# Substitutions in an antibody Fv designed against the toxin RelE

The starting design is an antibody Fv that sits across helices and strands of its target, the bacterial addiction module toxin RelE. Every structure and outcome here is computed, with nothing measured in a lab.

Starting design: VH: EVQLVESGGGLVQPGGSLRLSCAASGFTLDDYDMSWVRQAPGKGLEWVATIADDGDTTYYLDSVKGRFTISRDSSKNTLYLQMNSLRAEDTAVYYCAPDLYGDDDYWGQGTLVTVSS VL: DIQMTQSPSSLSASVGDRVTITCKASQNINGWLAWYQQKPGKAPKTLIYLANILQTGVPSRFSGSGSGTDFTLTISSLQPEDFATYFCLQAKNYLYTFGQGTKVEIK

Target: MRIISKRTLVDFWLVHAAAQRPLDEWFRFVRRAEWENSQDIKRDFASASFLGDNRVVFNIGGNKFRLIVWVNYAAQAVYIKFIGTHAEYDKIDVEKI

HC and LC mark the binder's heavy and light chains, each numbered sequentially; residues without a prefix belong to the target.

HC D33 and HC D53 form salt bridges with R31, and HC D103 hydrogen-bonds to S5. HC Y32, HC Y101 and HC Y106 rest against K6, I4 and R7 respectively. LC W32 covers R2, I4, A75 and A77, LC Y49 lies on I4 and Y79, and the LC A91 backbone hydrogen-bonds to R2.

Candidate 1. Which way does predicted affinity move with HC D31N, HC Y32I and LC Y96H? HC D31 grazes K6, HC Y32 rests on it, and LC Y96 has no steady target contact. Result: Downward. No reliable pose emerges, and no single substitution can be blamed.

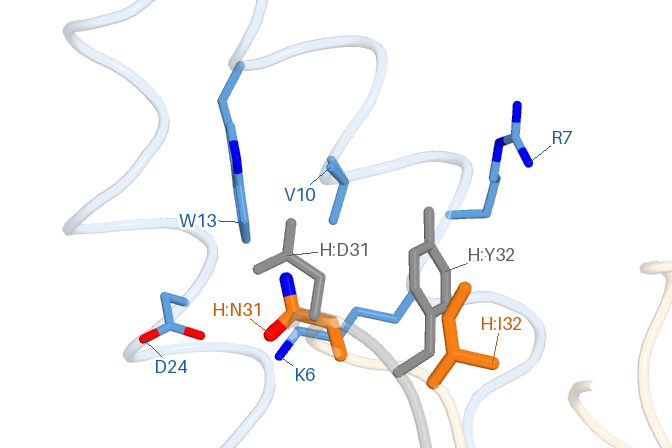
HC D31N and HC Y32I overlaid on the earlier pose near K6, R7 and V10, with old side chains gray, new ones orange and target residues blue. These views use one predicted model apiece and draw its polar contacts as dashes; the discussion ignores those that don't recur across predictions.

Candidate 2. What effect does HC D104S have on predicted affinity? This CDR-H3 aspartate brushes S5 and R7. Result: It decreases, and the pose becomes uncertain. A negative charge near R7 may matter despite the light contact.

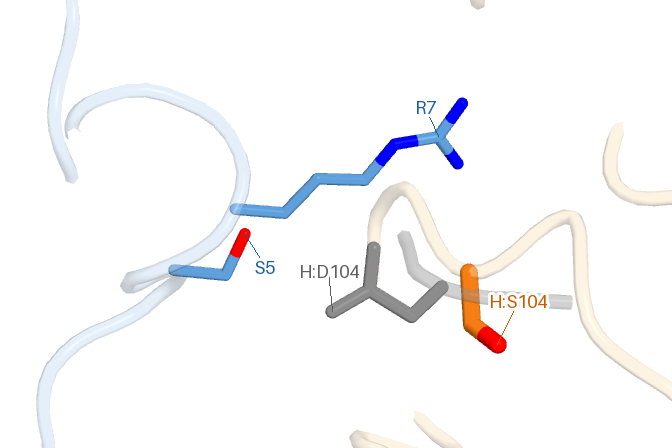
HC D104S beside S5 and R7.

Candidate 3. Is the combination of HC Y32R, LC Y49R and LC N93H predicted to be affinity-enhancing, affinity-reducing or affinity-neutral? HC Y32 meets K6, LC Y49 meets I4 and Y79, and LC N93 skims R2. Result: Affinity-reducing, with no dependable pose. Added positive charge plausibly suits this basic surface poorly.

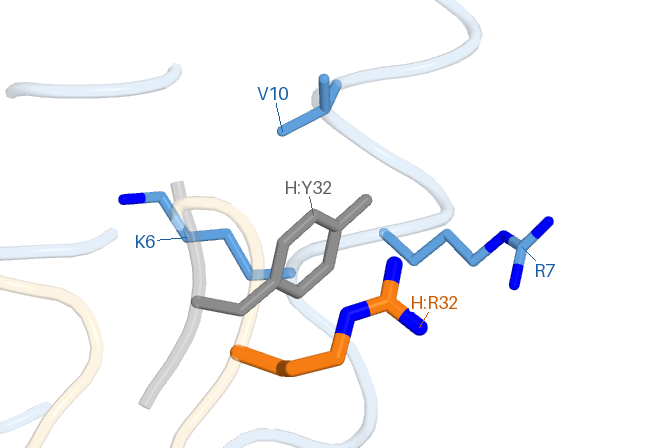
HC Y32R beside K6, R7 and V10.

Candidate 4. With HC D31E, HC D53G and LC Y49N, does the modelled binder hold on as well as before? The old residues respectively graze K6, pair with R31, and cover I4 and Y79. Result: No, it holds on less well and cannot be placed reliably. Losing a salt bridge is one possible cause.

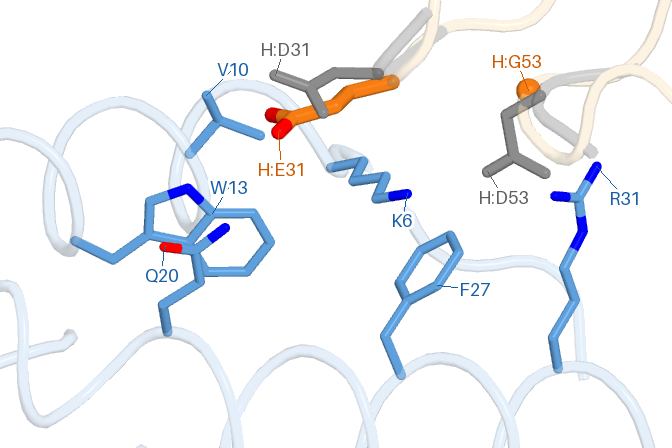
HC D31E and HC D53G overlaid on the earlier pose near K6, F27 and R31.

Candidate 5. Would LC Y96F strengthen the predicted grip? This CDR-L3 tyrosine makes no lasting target contact. Result: No, it weakens the grip and leaves the pose in doubt. Only a hydroxyl is removed, and the contacts do not explain the loss.

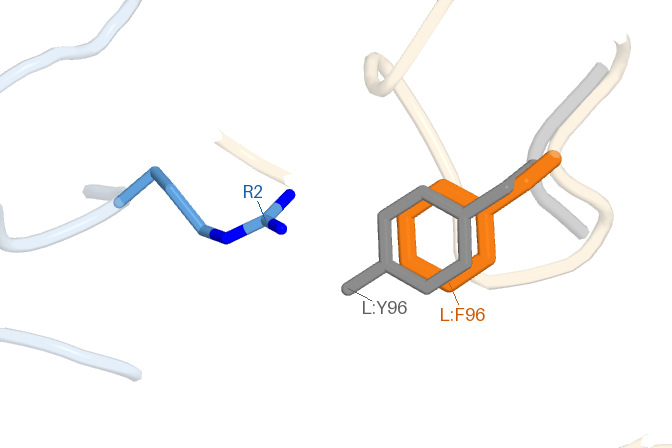
LC Y96F overlaid on the earlier pose near R2.

Candidate 6. Does predicted binding drop with HC D104L, which replaces the aspartate brushing S5 and R7? Result: Yes, it drops, and no clear pose is found. Both small, polar serine and hydrophobic leucine do worse, suggesting that the carboxylate itself is useful.

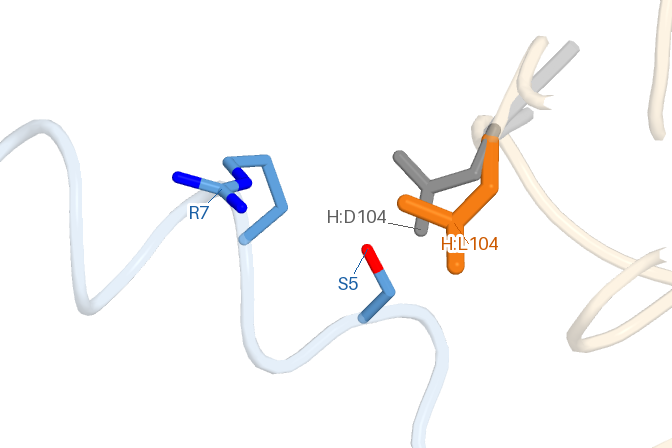
HC D104L beside S5 and R7.

Candidate 7. Which way does predicted affinity move with LC Y49V? This framework tyrosine lies against I4 and Y79. Result: Sharply upward, and this replaces the start as the best design so far. LC V49 keeps only the I4 contact. Elsewhere, R31 gains a salt bridge from HC D99, a backbone hydrogen bond from HC D31 and packing from HC D53. A smaller hydrophobic side chain may let the whole Fv seat better.

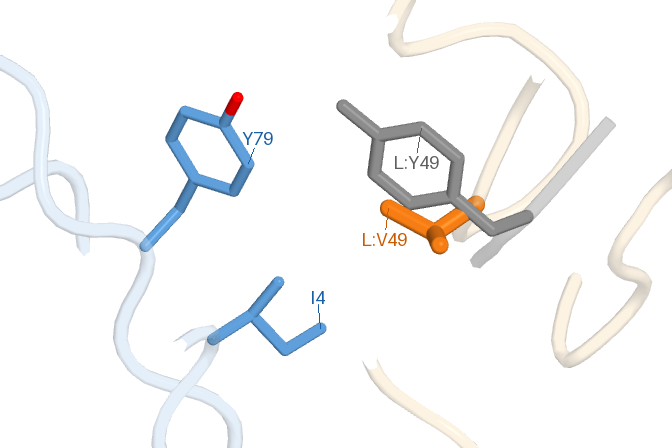
LC Y49V beside I4 and Y79.

Candidate 8. How does HC Y101D affect predicted affinity? The tyrosine now rests on R2 and I4 and hydrogen-bonds to R31. Result: It decreases greatly, leaving no trustworthy pose. Even with arginines nearby, a short acidic side chain apparently cannot replace the ring's packing.

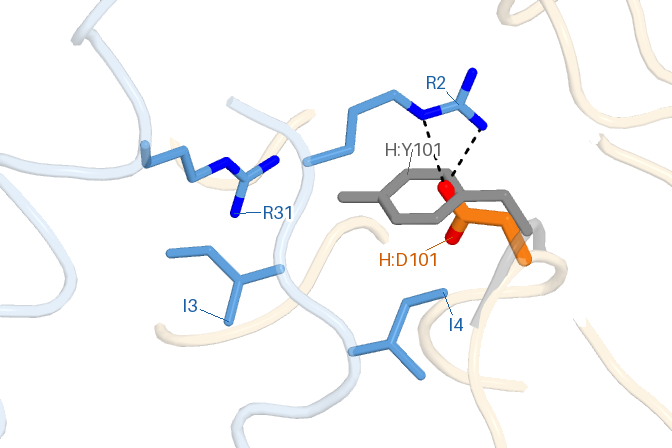
HC Y101D among R2, I3, I4 and R31.

Candidate 9. Is HC Y32L, which replaces the ring against K6, predicted to enhance affinity, reduce it or be neutral? Result: Affinity-neutral, so it is not kept. Leucine reaches K6, R7 and V10. HC D31 loses its salt bridge with K6, but escapes the like charge of D24 and gains contacts including V10 and W13. These changes may cancel out.

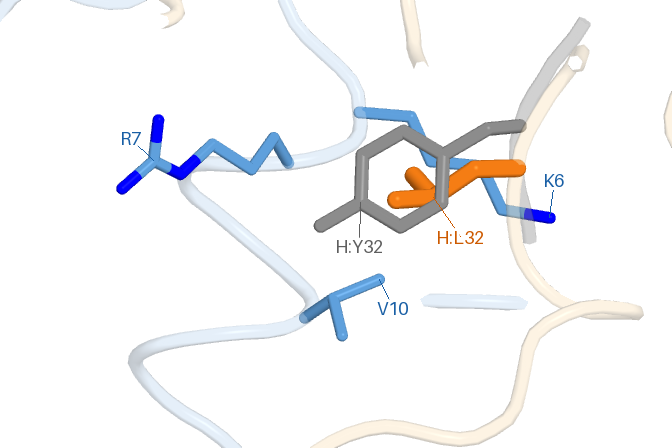
HC Y32L near K6, R7 and V10, with the old binder overlaid on the new pose.

Candidate 10. With HC Y32L, HC Y101W and LC A91S, does the modelled binder still hold on as well? HC Y32 touches K6, HC Y101 engages R2, I4 and R31, and the LC A91 backbone bonds to R2. Result: Yes, and even better, so all three join the best design so far. HC L32 meets K6 and F27, HC W101 spans R2, I3, I4 and R31, and LC S91 keeps the backbone bond. The broader ring may help, but its contribution is not isolated.

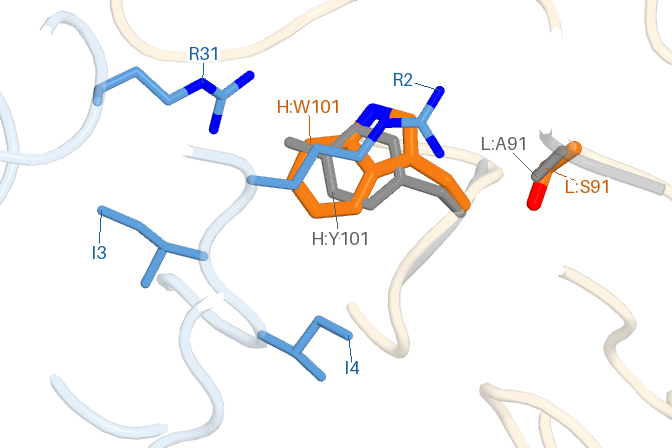
HC Y101W and LC A91S with R2, I3, I4 and R31.

Candidate 11. Would HC D53L strengthen the predicted grip? This CDR-H2 aspartate now forms salt bridges with R31 and R32. Result: No, it weakens the grip severely, and the pose is unresolved. The likely reason is that leucine cannot pair with either arginine's charge.

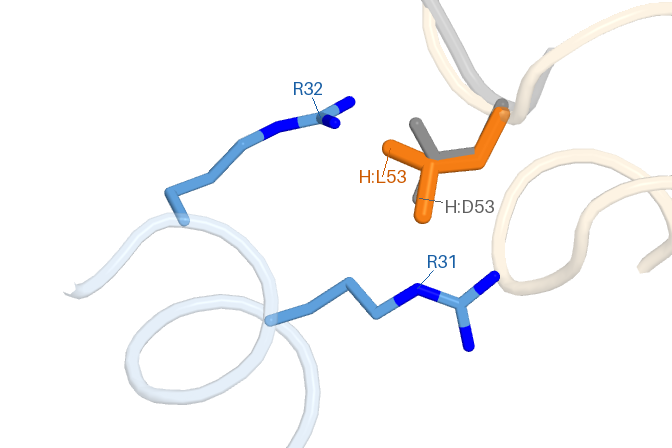
HC D53L overlaid on the earlier pose near R31 and R32.

Candidate 12. Does predicted binding drop with HC D103Y, LC S91Q and LC K92R? HC D103 hydrogen-bonds to S5, the LC S91 backbone bonds to R2, and LC K92 grazes R2. Result: Yes, steeply, with no reliable pose. Three larger side chains may crowd these polar contacts, though their effects cannot be separated.

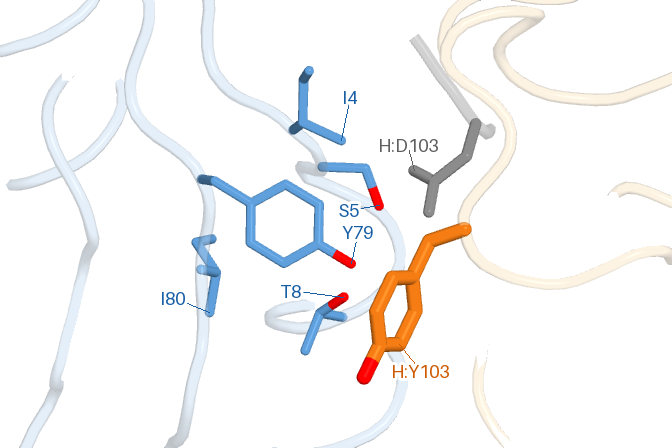
HC D103Y near I4, S5, T8 and Y79.

Candidate 13. Which way does predicted affinity move with LC Y94G? The tyrosine only just reaches R2. Result: Far downward. Glycine still grazes R2, but the pose shifts: HC D31 loses its K6 salt bridge and R28 packing, while HC D53 pairs with K6. The tyrosine may support the shape of CDR-L3, which flexible glycine would loosen.

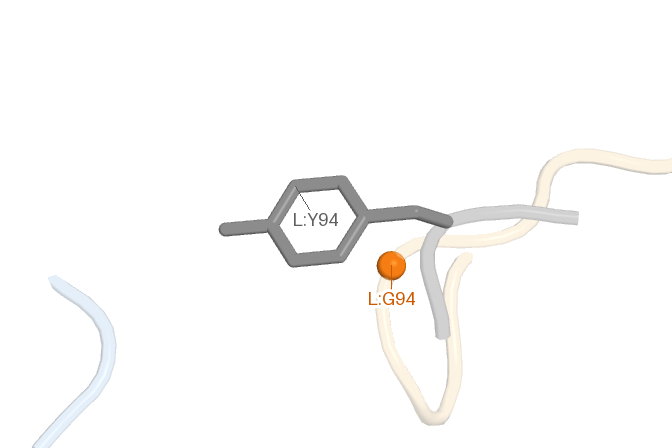
LC Y94G with the old binder overlaid on the new pose and no target residue close enough to draw.

Candidate 14. What do HC W101Y, HC D104S and LC W32V do to predicted affinity? HC W101 spans R2, I3, I4 and R31, HC D104 hydrogen-bonds to the R7 backbone, and LC W32 covers R2, I4, A75 and A77. Result: It decreases. In a shifted pose, HC Y101 retains only I4, while HC S104 merely brushes R7 and LC V32 skims A75. Lost packing and the lost hydrogen bond may both contribute.

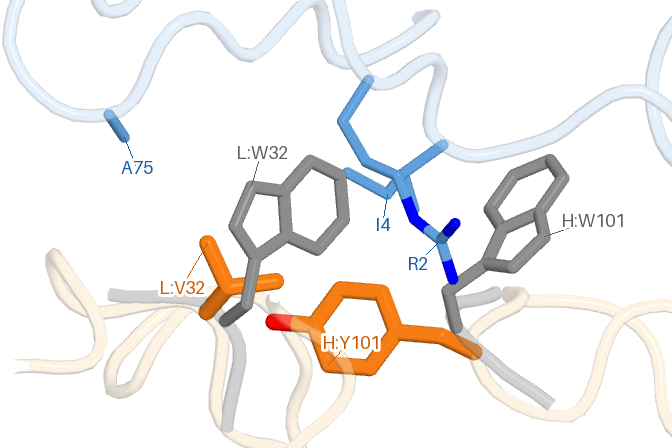
HC W101Y and LC W32V near R2, I4 and A75, with the old binder overlaid on the new pose.

Candidate 15. Are HC D54I, LC L50N and LC S91K together predicted to be affinity-enhancing, affinity-reducing or affinity-neutral? The old residues respectively graze R32, rest on I4, and bond to R2 through the backbone. Result: Strongly affinity-reducing, without a dependable pose. A polar group against I4 and a positive charge near R2 are both plausible causes.

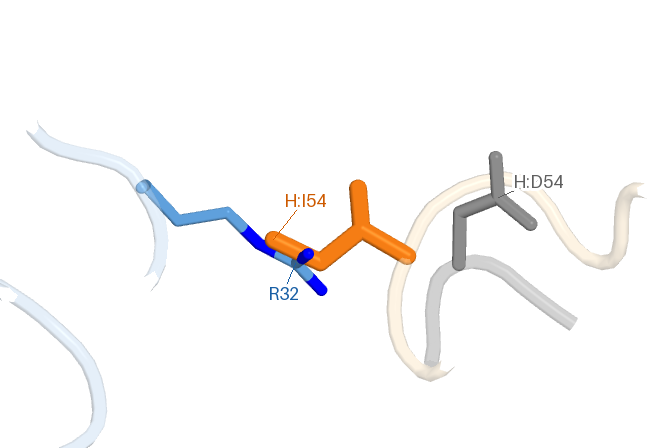
HC D54I overlaid on the earlier pose near R32.

Candidate 16. Does the HC Y106W variant, which replaces the ring lying against R7, hold on as well in the prediction? Result: Yes, and even better, making it the best design so far. Tryptophan keeps R7 and adds K6 and V10, probably because its larger face covers more of the helix's nonpolar surface.

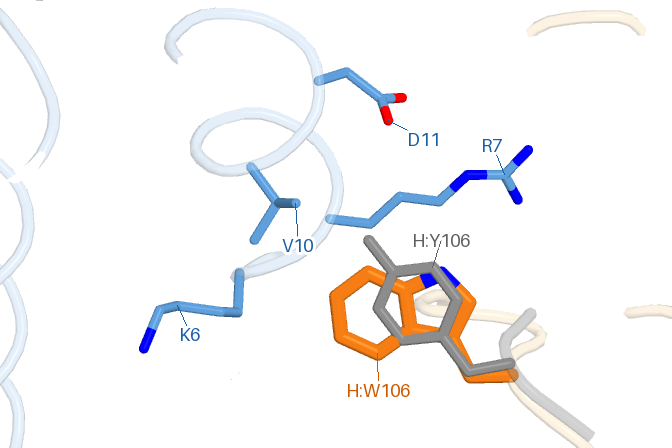
HC Y106W beside K6, R7, V10 and D11.

Candidate 17. Would HC D56G strengthen the predicted grip? This CDR-H2 aspartate has no consistent target contact. Result: No, it stays roughly where it was, and the substitution is not kept. Glycine makes no steady contact either. HC D53 gains a backbone hydrogen bond to R32 and LC W32 gains contact with I4, without evident benefit.

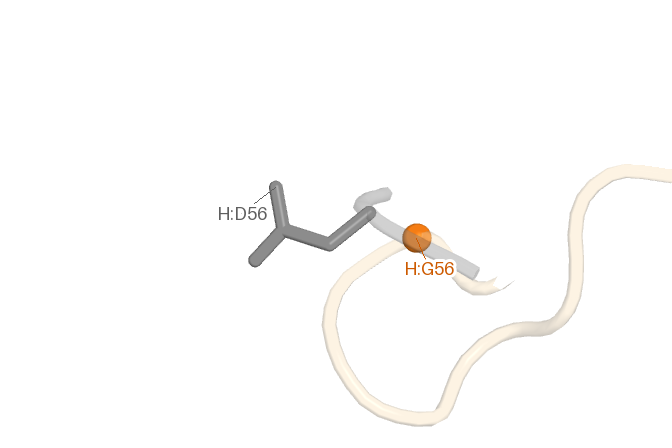
HC D56G, with no target residue close enough to draw.

The best design overall is candidate 16, which carries HC Y32L, HC Y101W, HC Y106W, LC Y49V and LC A91S. It is predicted to bind far better than the start, and its modelled interface is confident.

Final design: VH: EVQLVESGGGLVQPGGSLRLSCAASGFTLDDLDMSWVRQAPGKGLEWVATIADDGDTTYYLDSVKGRFTISRDSSKNTLYLQMNSLRAEDTAVYYCAPDLWGDDDWWGQGTLVTVSS VL: DIQMTQSPSSLSASVGDRVTITCKASQNINGWLAWYQQKPGKAPKTLIVLANILQTGVPSRFSGSGSGTDFTLTISSLQPEDFATYFCLQSKNYLYTFGQGTKVEIK

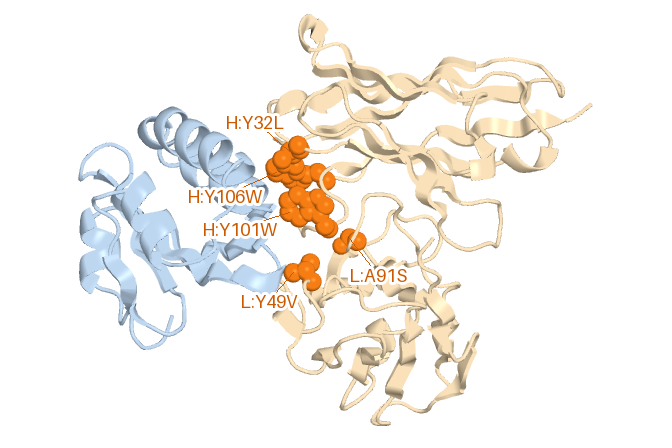
The final complex, with the target pale blue, the binder pale orange and side chains that differ from the start as orange spheres.

Against this target, the predictions favor acidic side chains facing the basic helices. HC D33, HC D53 and HC D99 surround R31, while HC D31 pairs with K6 and R28 despite lying near D24. HC D103 hydrogen-bonds to S5, and HC D104 to the backbone of K6 and R7.

They also favor broad aromatic rings at HC 101 and LC 32 over the strands, and at HC 106 over K6, R7 and V10. Beside I4, compact hydrophobic residues suit: valine at LC 49 and leucine at LC 50, with LC I53 covering nearby W70 and Y79. HC 32 accepts tyrosine or leucine.

The predictions argue against removing the acids at HC 53 or HC 104, putting aspartate at HC 101 and, less certainly, adding positive charge. They also favor keeping LC Y94 and LC Y96, even though these tyrosines have little direct contact with the target.